A minibinder against a bacterial TfoX N-terminal domain-containing protein

The starting design was a 66-residue helical minibinder that laid its second and third helices against the target, a bacterial TfoX N-terminal domain-containing protein. All structures and outcomes here were computed by a structure prediction model, and real binding may differ.

Target sequence: MSPASPTSEVPGRDDFLRLTEPLLTRPSVTRSTMMGLPCLRVDGAFFASFDTRTGRLLVKLPASTVQSMVADGTAEPFAPAGRTFREWAAIPASRLDDWTSLLTAALDHVAGQPTPPSRPRTRQPRPA

Starting binder: MTFKEYLRRLKRAAREYAREGNAPKFEREGDEIWLDVYRLRHLAKNEEERRLVKEILLKVYSYYFG

The two are predicted to dock like this:
Amino acid sequence: MSPASPTSEVPGRDDFLRLTEPLLTRPSVTRSTMMGLPCLRVDGAFFASFDTRTGRLLVKLPASTVQSMVADGTAEPFAPAGRTFREWAAIPASRLDDWTSLLTAALDHVAGQPTPPSRPRTRQPRPA
Amino acid sequence: MTFKEYLRRLKRAAREYAREGNAPKFEREGDEIWLDVYRLRHLAKNEEERRLVKEILLKVYSYYFG
Repeated sequence: MSPASPTSEVPGRDDFLRLTEPLLTRPSVTRSTMMGLPCLRVDGAFFASFDTRTGRLLVKLPASTVQSMVADGTAEPFAPAGRTFREWAAIPASRLDDWTSLLTAALDHVAGQPTPPSRPRTRQPRPA
Repeated sequence: MTFKEYLRRLKRAAREYAREGNAPKFEREGDEIWLDVYRLRHLAKNEEERRLVKEILLKVYSYYFG
């Protein structure tokens, strides 16, 4: 970074590290590496990562939430190599202000699940 | 290191990760595996090699994100 450099939206890596640090106070949350990317696990299950090649936050959320965000334009589908992963959203750094809430939502989503592989669940509103 | 050598390393890593209980080994080698994926993509010089890169990437991604 040179002196007086223009503001860059590109990396977001330091932002990911900064914004995820408070989550580590939960006893089951750990940092790890996935394919060379920084990531977070809760009880061993991945819920977030930062894609250093694209500058995107990756978060695991309910499939309906991801679908809504993609339709809304607030997230991109995560479809590496042509296969869409329905419970993963890619969030551009232009939405940095939303990263903390999305990280918390992803943590809570994954921590509230049993340990089966990610799959969409046909959840009906039970109180309704 | 050649395209085929990187491809073999990635295929081995994907197989070891699929075994129950091998996640800590795969995590420990994660940076080297990612470098192998990055280098494999840059070394692919024809459509056949690019398709092989895509195939191994899909297996790795499906293991992590599926």

Helix 3 supplied most of the interface. Its Val60, Tyr61, Tyr64 and Phe65 covered a hydrophobic patch formed by target Met34, Met35, Phe46, Leu58, Phe78, Pro80, Phe85 and Trp88, while binder Lys54 and Leu58 rested on the loop around target Ala81. From helix 2, Trp34 lay against target Met35, Tyr38 leaned on target Arg53, and Glu27 formed a salt bridge with target Arg41. Each round began from the current lead, the best design up to that point.

Round 1 combined G30D, Y61V and F65M, and the variant ranked lower than the starting design. Binder Gly30 had made no lasting contact, but Tyr61 and Phe65 had spanned much of the hydrophobic patch. The variant could not be placed reliably, plausibly because both rings were gone, although the mutations were not separated.

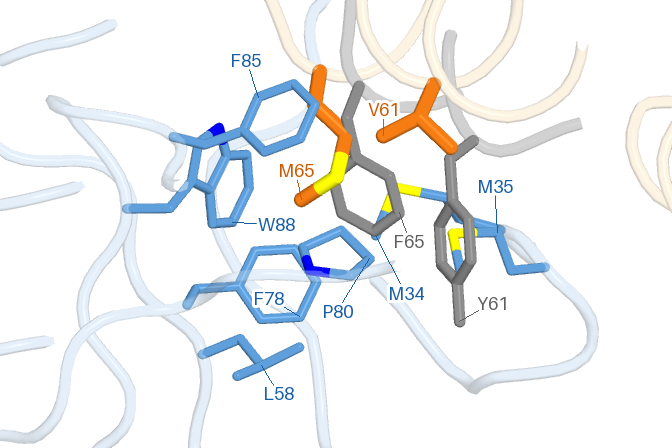
F65M and Y61V, with old side chains in gray, new ones in orange, and target residues including Met35, Phe85 and Trp88 in blue. These views use one predicted model apiece and draw its polar contacts as dashes; the text counts only contacts that most of the models share.

Round 2 introduced K54H, Y61E and F65D, which together were predicted to be severely damaging. Besides altering the binder's contact with target Ala81, they replaced the same two rings with carboxylates, and no dependable binding mode emerged. Charged groups are costly to strip of water, so they probably suited this oily surface poorly.

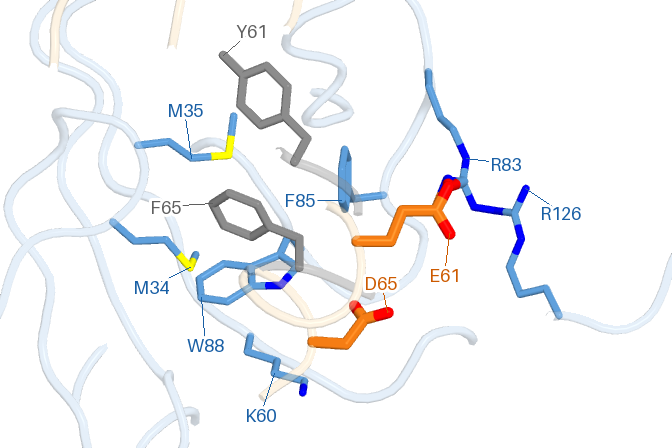
F65D and Y61E, shown with target residues including Met34, Met35, Phe85 and Trp88.

In round 3, E27Q, L58V and S62A were predicted to be tolerated, without displacing the current lead. The salt bridge to target Arg41 disappeared, and binder Val58 and Ala62 only grazed the target. The binder also moved, losing contacts with target Ala81 and Phe78, while its Tyr17 gained hydrogen bonds to target Ser32 and Thr33 that may have offset the losses.

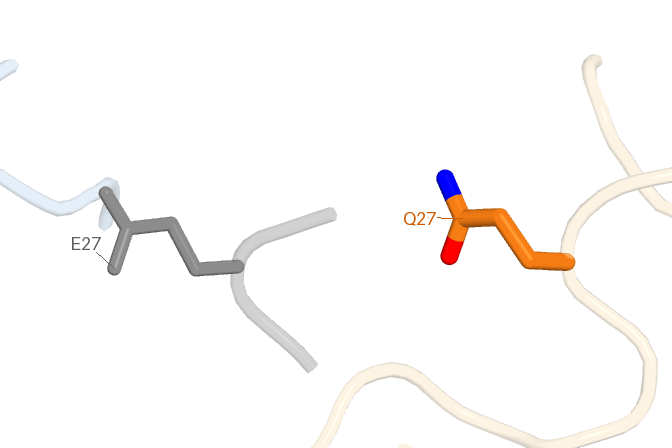
E27Q, with the old binder superimposed on the new pose and no target residue near enough to draw.

Round 4 tested V60I, and the ranking hardly changed, so the mutation was not kept. Although the binder shifted, isoleucine lay against target Met35 as valine had. Either branched hydrophobic side chain appeared adequate there.

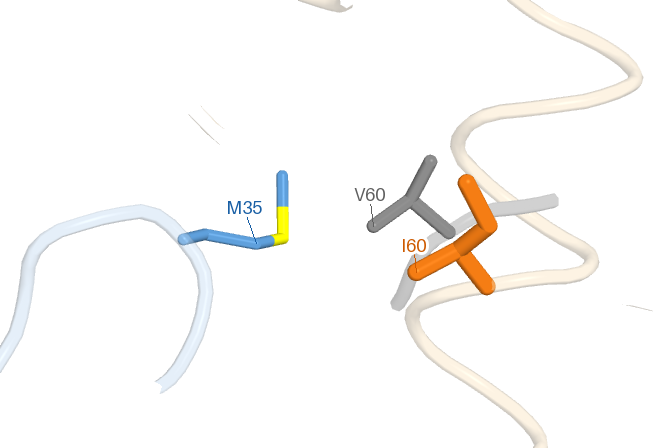
V60I beside target Met35.

S62N, in round 5, left predicted binding about the same and was also set aside. Serine had only brushed target Arg83 and Phe85, whereas the longer asparagine hydrogen-bonded to the former and packed against the latter. Binder Lys54, however, left target Ala81, and binder Tyr61 left target Phe78, perhaps cancelling the gain.

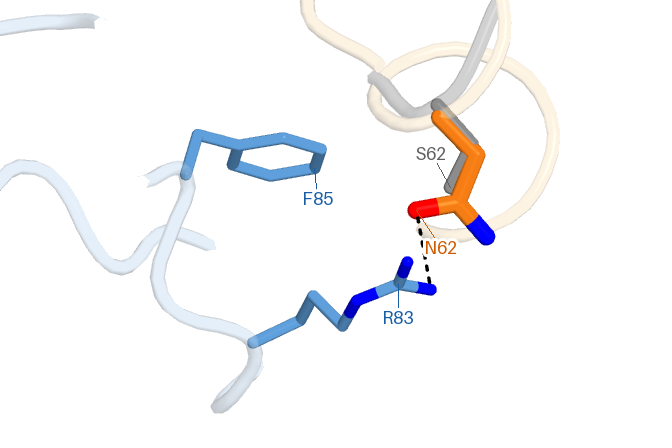
S62N with target Arg83 and Phe85.

Round 6 made L10I in helix 1, with a neutral result. Neither leucine nor its isomer held any contact with the target, and the starting design remained the current lead.

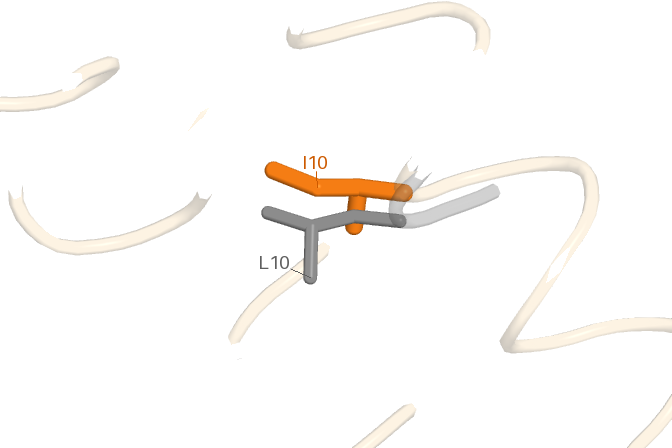
L10I, with no target residue close enough to show.

With L57V, Y64I and F65I in round 7, predicted binding was weaker. Binder Leu57 had only skimmed target Ala81, but Tyr64 had covered target Met34, Met35 and Phe46, alongside the extensive contacts of binder Phe65. The variant had no convincing placement, suggesting that smaller aliphatic groups could not replace broad rings, though no single mutation could be blamed.

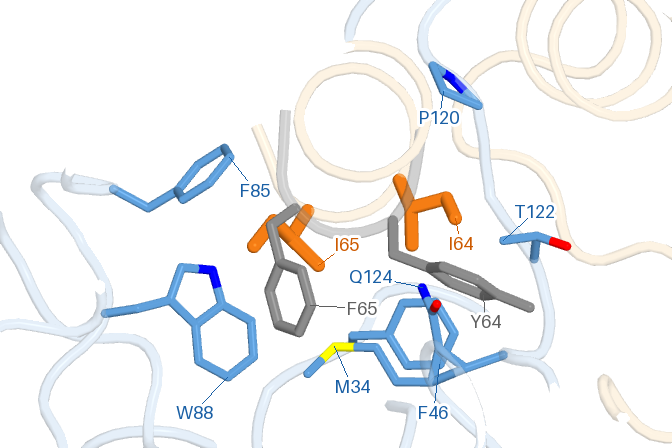
F65I and Y64I, shown with target residues including Met34, Phe46, Phe85 and Trp88.

Round 8 tested V53I, which ranked far higher and became the current lead. Neither side chain at this helix 3 position made steady contact with the target, so direct contacts did not explain the gain. The binder settled differently: its Asp31 hydrogen-bonded to the backbone of target Met35, and its Tyr61 exchanged target Phe78 for Ala81. The extra carbon may have adjusted the packing between the binder's own helices.

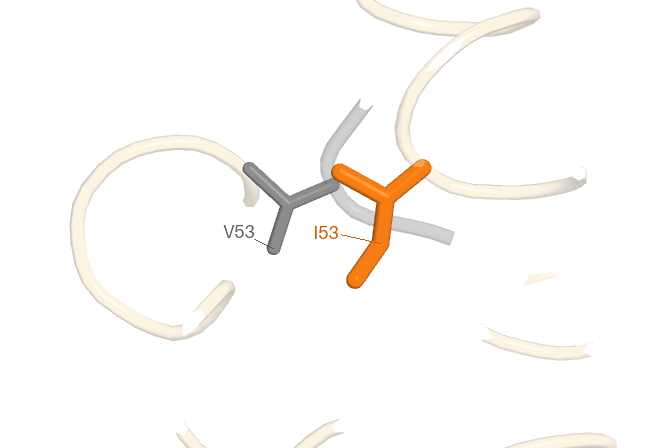
V53I, with no target residue within drawing range.

In round 9, E27D, W34V and L58M were predicted to be strongly damaging. Binder Asp27 preserved the salt bridge, and Met58 added target Phe85 to the contacts leucine had made. Binder Val34, however, reached only target Met35, whereas tryptophan in the current lead also reached target Arg53. Loss of that ring was a plausible cause, but the pose moved and the mutations were not tested apart.

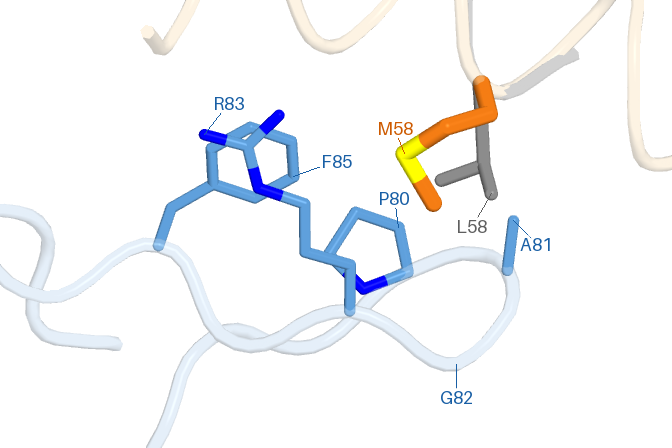
L58M with target residues including Ala81, Arg83 and Phe85.

Round 10 made E27S alone, and predicted binding was much weaker. Short, uncharged serine could not maintain the salt bridge with target Arg41, and binder Leu58 slipped off target Arg83. The charge pair therefore seemed valuable. Its loss had been tolerated in round 3, but there new hydrogen bonds had appeared elsewhere.

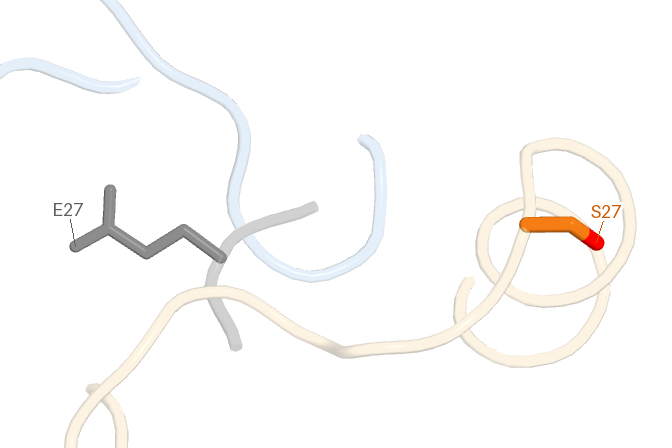
E27S, with the old binder overlaid on the new pose and no target residue near enough to show.

Round 11 brought together W34F, V60I and S62N, a set that was predicted to be advantageous and joined V53I in the current lead. Binder Phe34 retained contact with target Met35 and Arg53, and binder Ile60 stayed on that methionine. Binder Asn62 kept the hydrogen bond that serine by then made to target Arg83 and added packing on target Phe85. In the adjusted pose, binder Asp31 also nestled against target Met34 and Met35. V60I and S62N had each been neutral earlier, which pointed tentatively to W34F or to the combination.

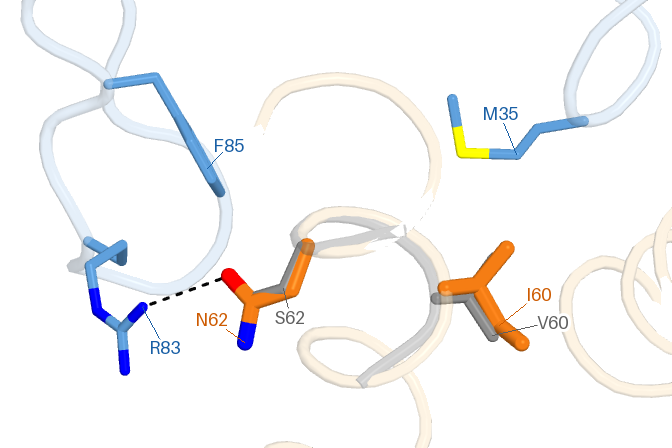
S62N and V60I with target Met35, Arg83 and Phe85.

L52M, in round 12, ranked lower than the current lead. This helix 3 position did not engage the target with either side chain, so the contacts offered no explanation. Flexible methionine may have supported the binder's fold less well.

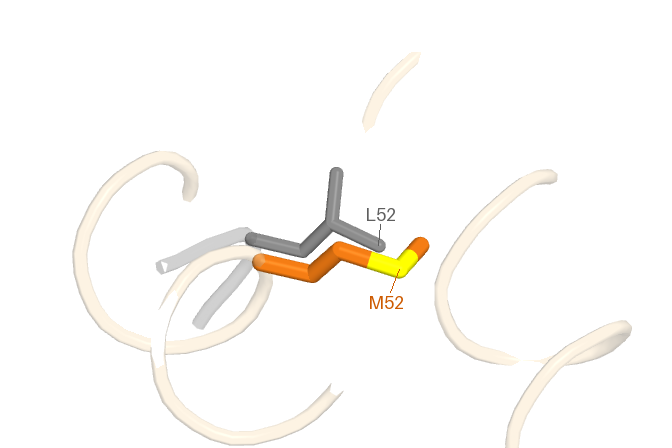
L52M, with no target residue close enough to draw.

Round 13 tried F65M by itself, and predicted binding weakened. Methionine kept most of the ring's partners and the backbone hydrogen bond to target Trp88, but no longer reached target Leu58. As the pose changed, binder Asp31 and Leu35 lost packing on target Met34 and Met35, respectively. A rigid, flat ring probably filled this site better than a flexible chain, consistent with the earlier variants that lacked it.

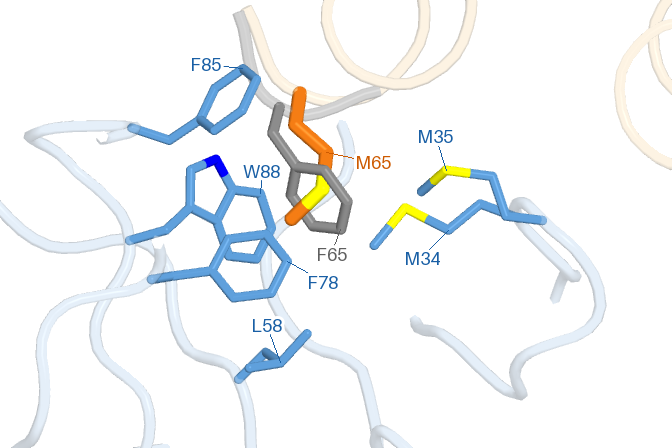
F65M among target Met34, Met35, Leu58, Phe78, Phe85 and Trp88.

Round 14 restored tryptophan with F34W, and the design ranked far lower. The larger ring still met target Met35 and Arg53, but the binder moved, its Asp31 losing packing on target Met34 and its Leu35 and Phe65 on target Met35. This reversal isolated the value of phenylalanine in the current lead, where the bulkier indole seemed to keep other residues from seating closely.

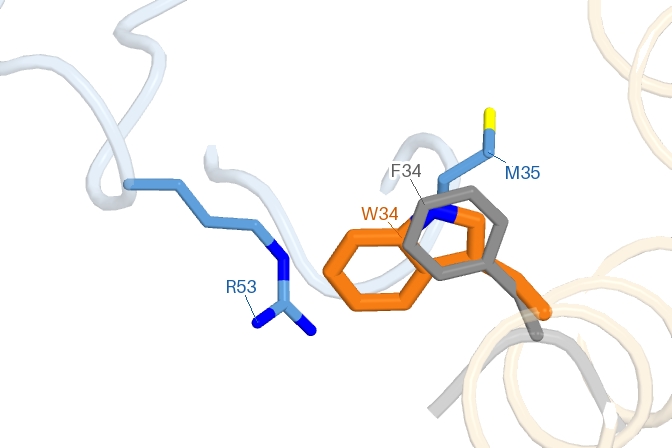
F34W with target Met35 and Arg53.

In round 15, Y63W was predicted to be damaging. Tyrosine had made only glancing contact with target Phe46, and tryptophan lay instead against Arg121, near the target's C terminus. Contact with this proline- and arginine-rich stretch may have been worth little, but the reason for the decline was unclear.

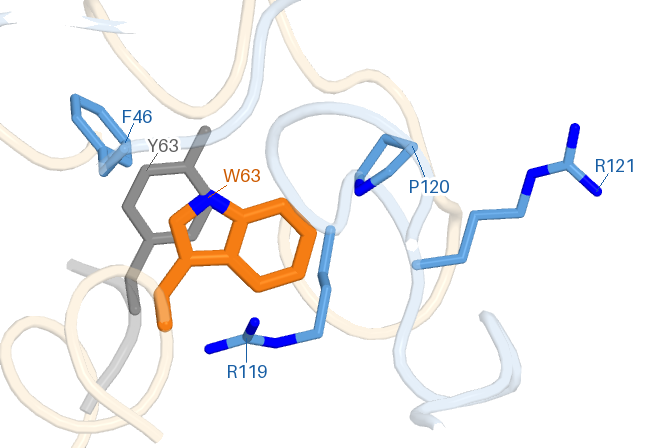
Y63W with target Phe46, Arg119, Pro120 and Arg121.

F34L followed in round 16 and made predicted binding much weaker. Leucine held on to target Met35 but lost target Arg53, and binder Phe65 came away from that methionine. Taken with the valine and tryptophan variants, this suggested a need for a ring broad enough to reach the arginine yet compact enough to let the helices sit close.

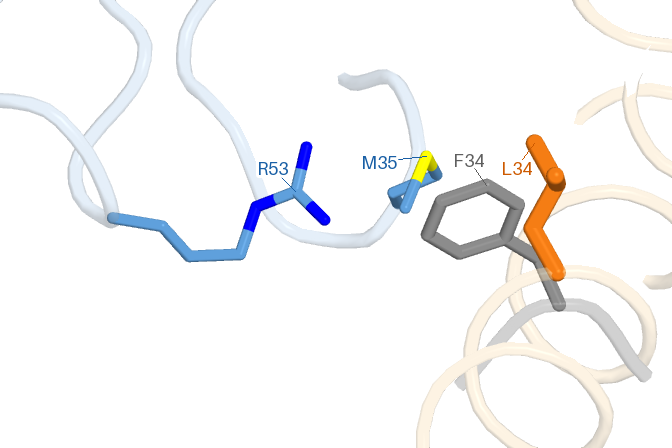
F34L with target Met35 and Arg53.

Round 17 tested Y61W, which ranked far lower. Tyrosine had rested on target Met35, Pro80, Ala81 and Phe85, and tryptophan gave up the alanine while gaining target Arg53 and Phe78. Meanwhile binder Leu35 parted from target Met35, and binder Lys54 from target Ala81. The larger ring apparently won its new contacts at the expense of the surrounding fit.

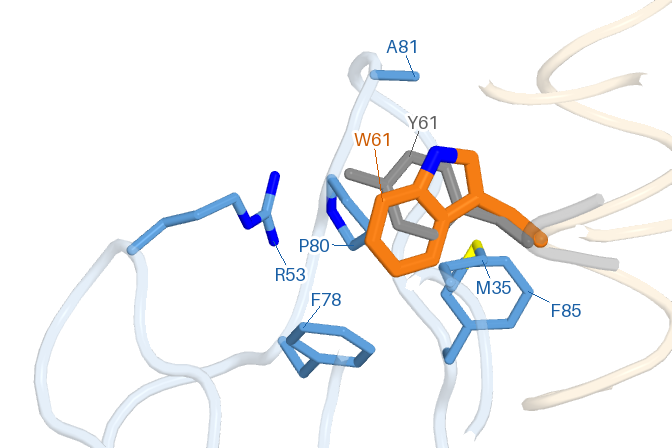
Y61W among target Met35, Arg53, Phe78, Pro80, Ala81 and Phe85.

With L57F in round 18, predicted binding was stronger, and the variant became the current lead. Leucine had made no persistent contact in the preceding design, and phenylalanine just brushed target Ala81. So light a touch hardly explained the gain, which may instead have come from the accompanying shift in pose.

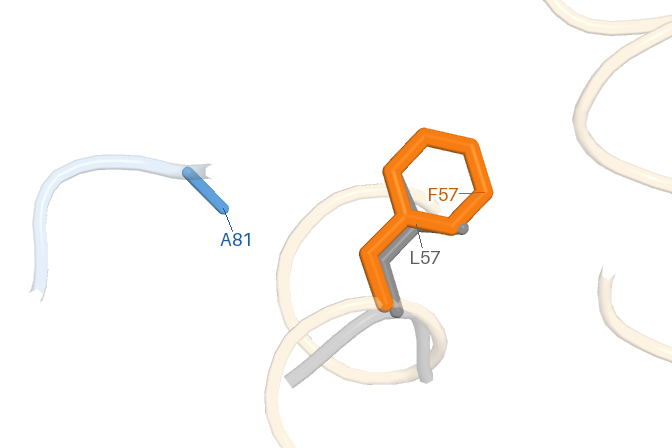
L57F near target Ala81.

Round 19 placed G21T in a binder loop, and it was predicted to be highly damaging. Glycine's faint contact with target Ser118 vanished, and binder Leu35 lost target Gly36 as the pose moved. Glycine permits backbone angles that branched threonine resists, so the mutation may have distorted the turn into helix 2.

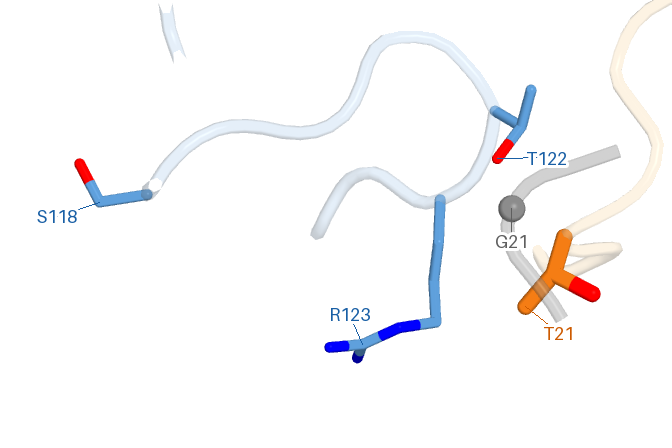
G21T with target Ser118, Thr122 and Arg123.

The best design overall was that of round 18, carrying W34F, V53I, L57F, V60I and S62N. It ranked far higher than the starting design, and its interface was predicted with confidence.

Final binder: MTFKEYLRRLKRAAREYAREGNAPKFEREGDEIFLDVYRLRHLAKNEEERRLIKEIFLKIYNYYFG

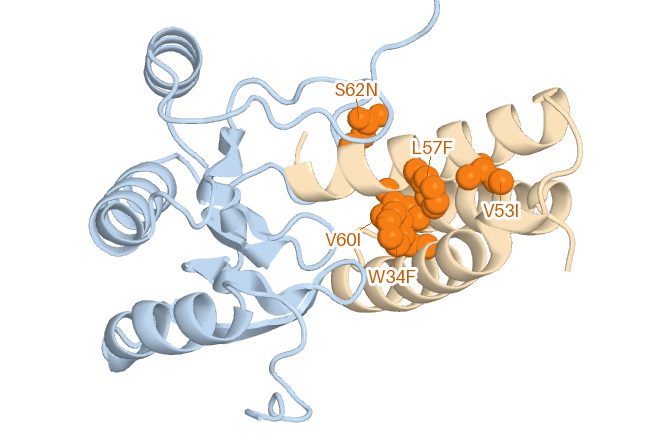
The whole final complex, with the target in pale blue, the binder in pale orange and side chains that differ from the start as orange spheres.

The predictions favored a binder that enclosed target Met34 and Met35 and covered the neighboring aromatic patch with closely fitted rings. Binder Tyr61, Tyr64 and Phe65 carried this interface, helped by Leu35, a branched hydrophobic residue at position 60 and a phenylalanine at position 34. Around that core, they favored an acidic binder residue at position 27 facing target Arg41. The best design also had hydrogen bonds from binder Asp31 and Tyr17 to the backbone of target Met35 and Ser118, and from binder Tyr61 and Asn62 to target Arg53 and Arg83, respectively.

At binder positions with little or no target contact, the predictions preferred the larger hydrophobic residues Ile53 and Phe57, with Gly21, Leu52 and Tyr63 left in place. They disfavored variants that replaced the central rings with charged or aliphatic side chains, and removal of the salt bridge without compensation. They also disfavored tryptophan at binder positions 34, 61 and 63, where a larger ring did not bring a better predicted fit.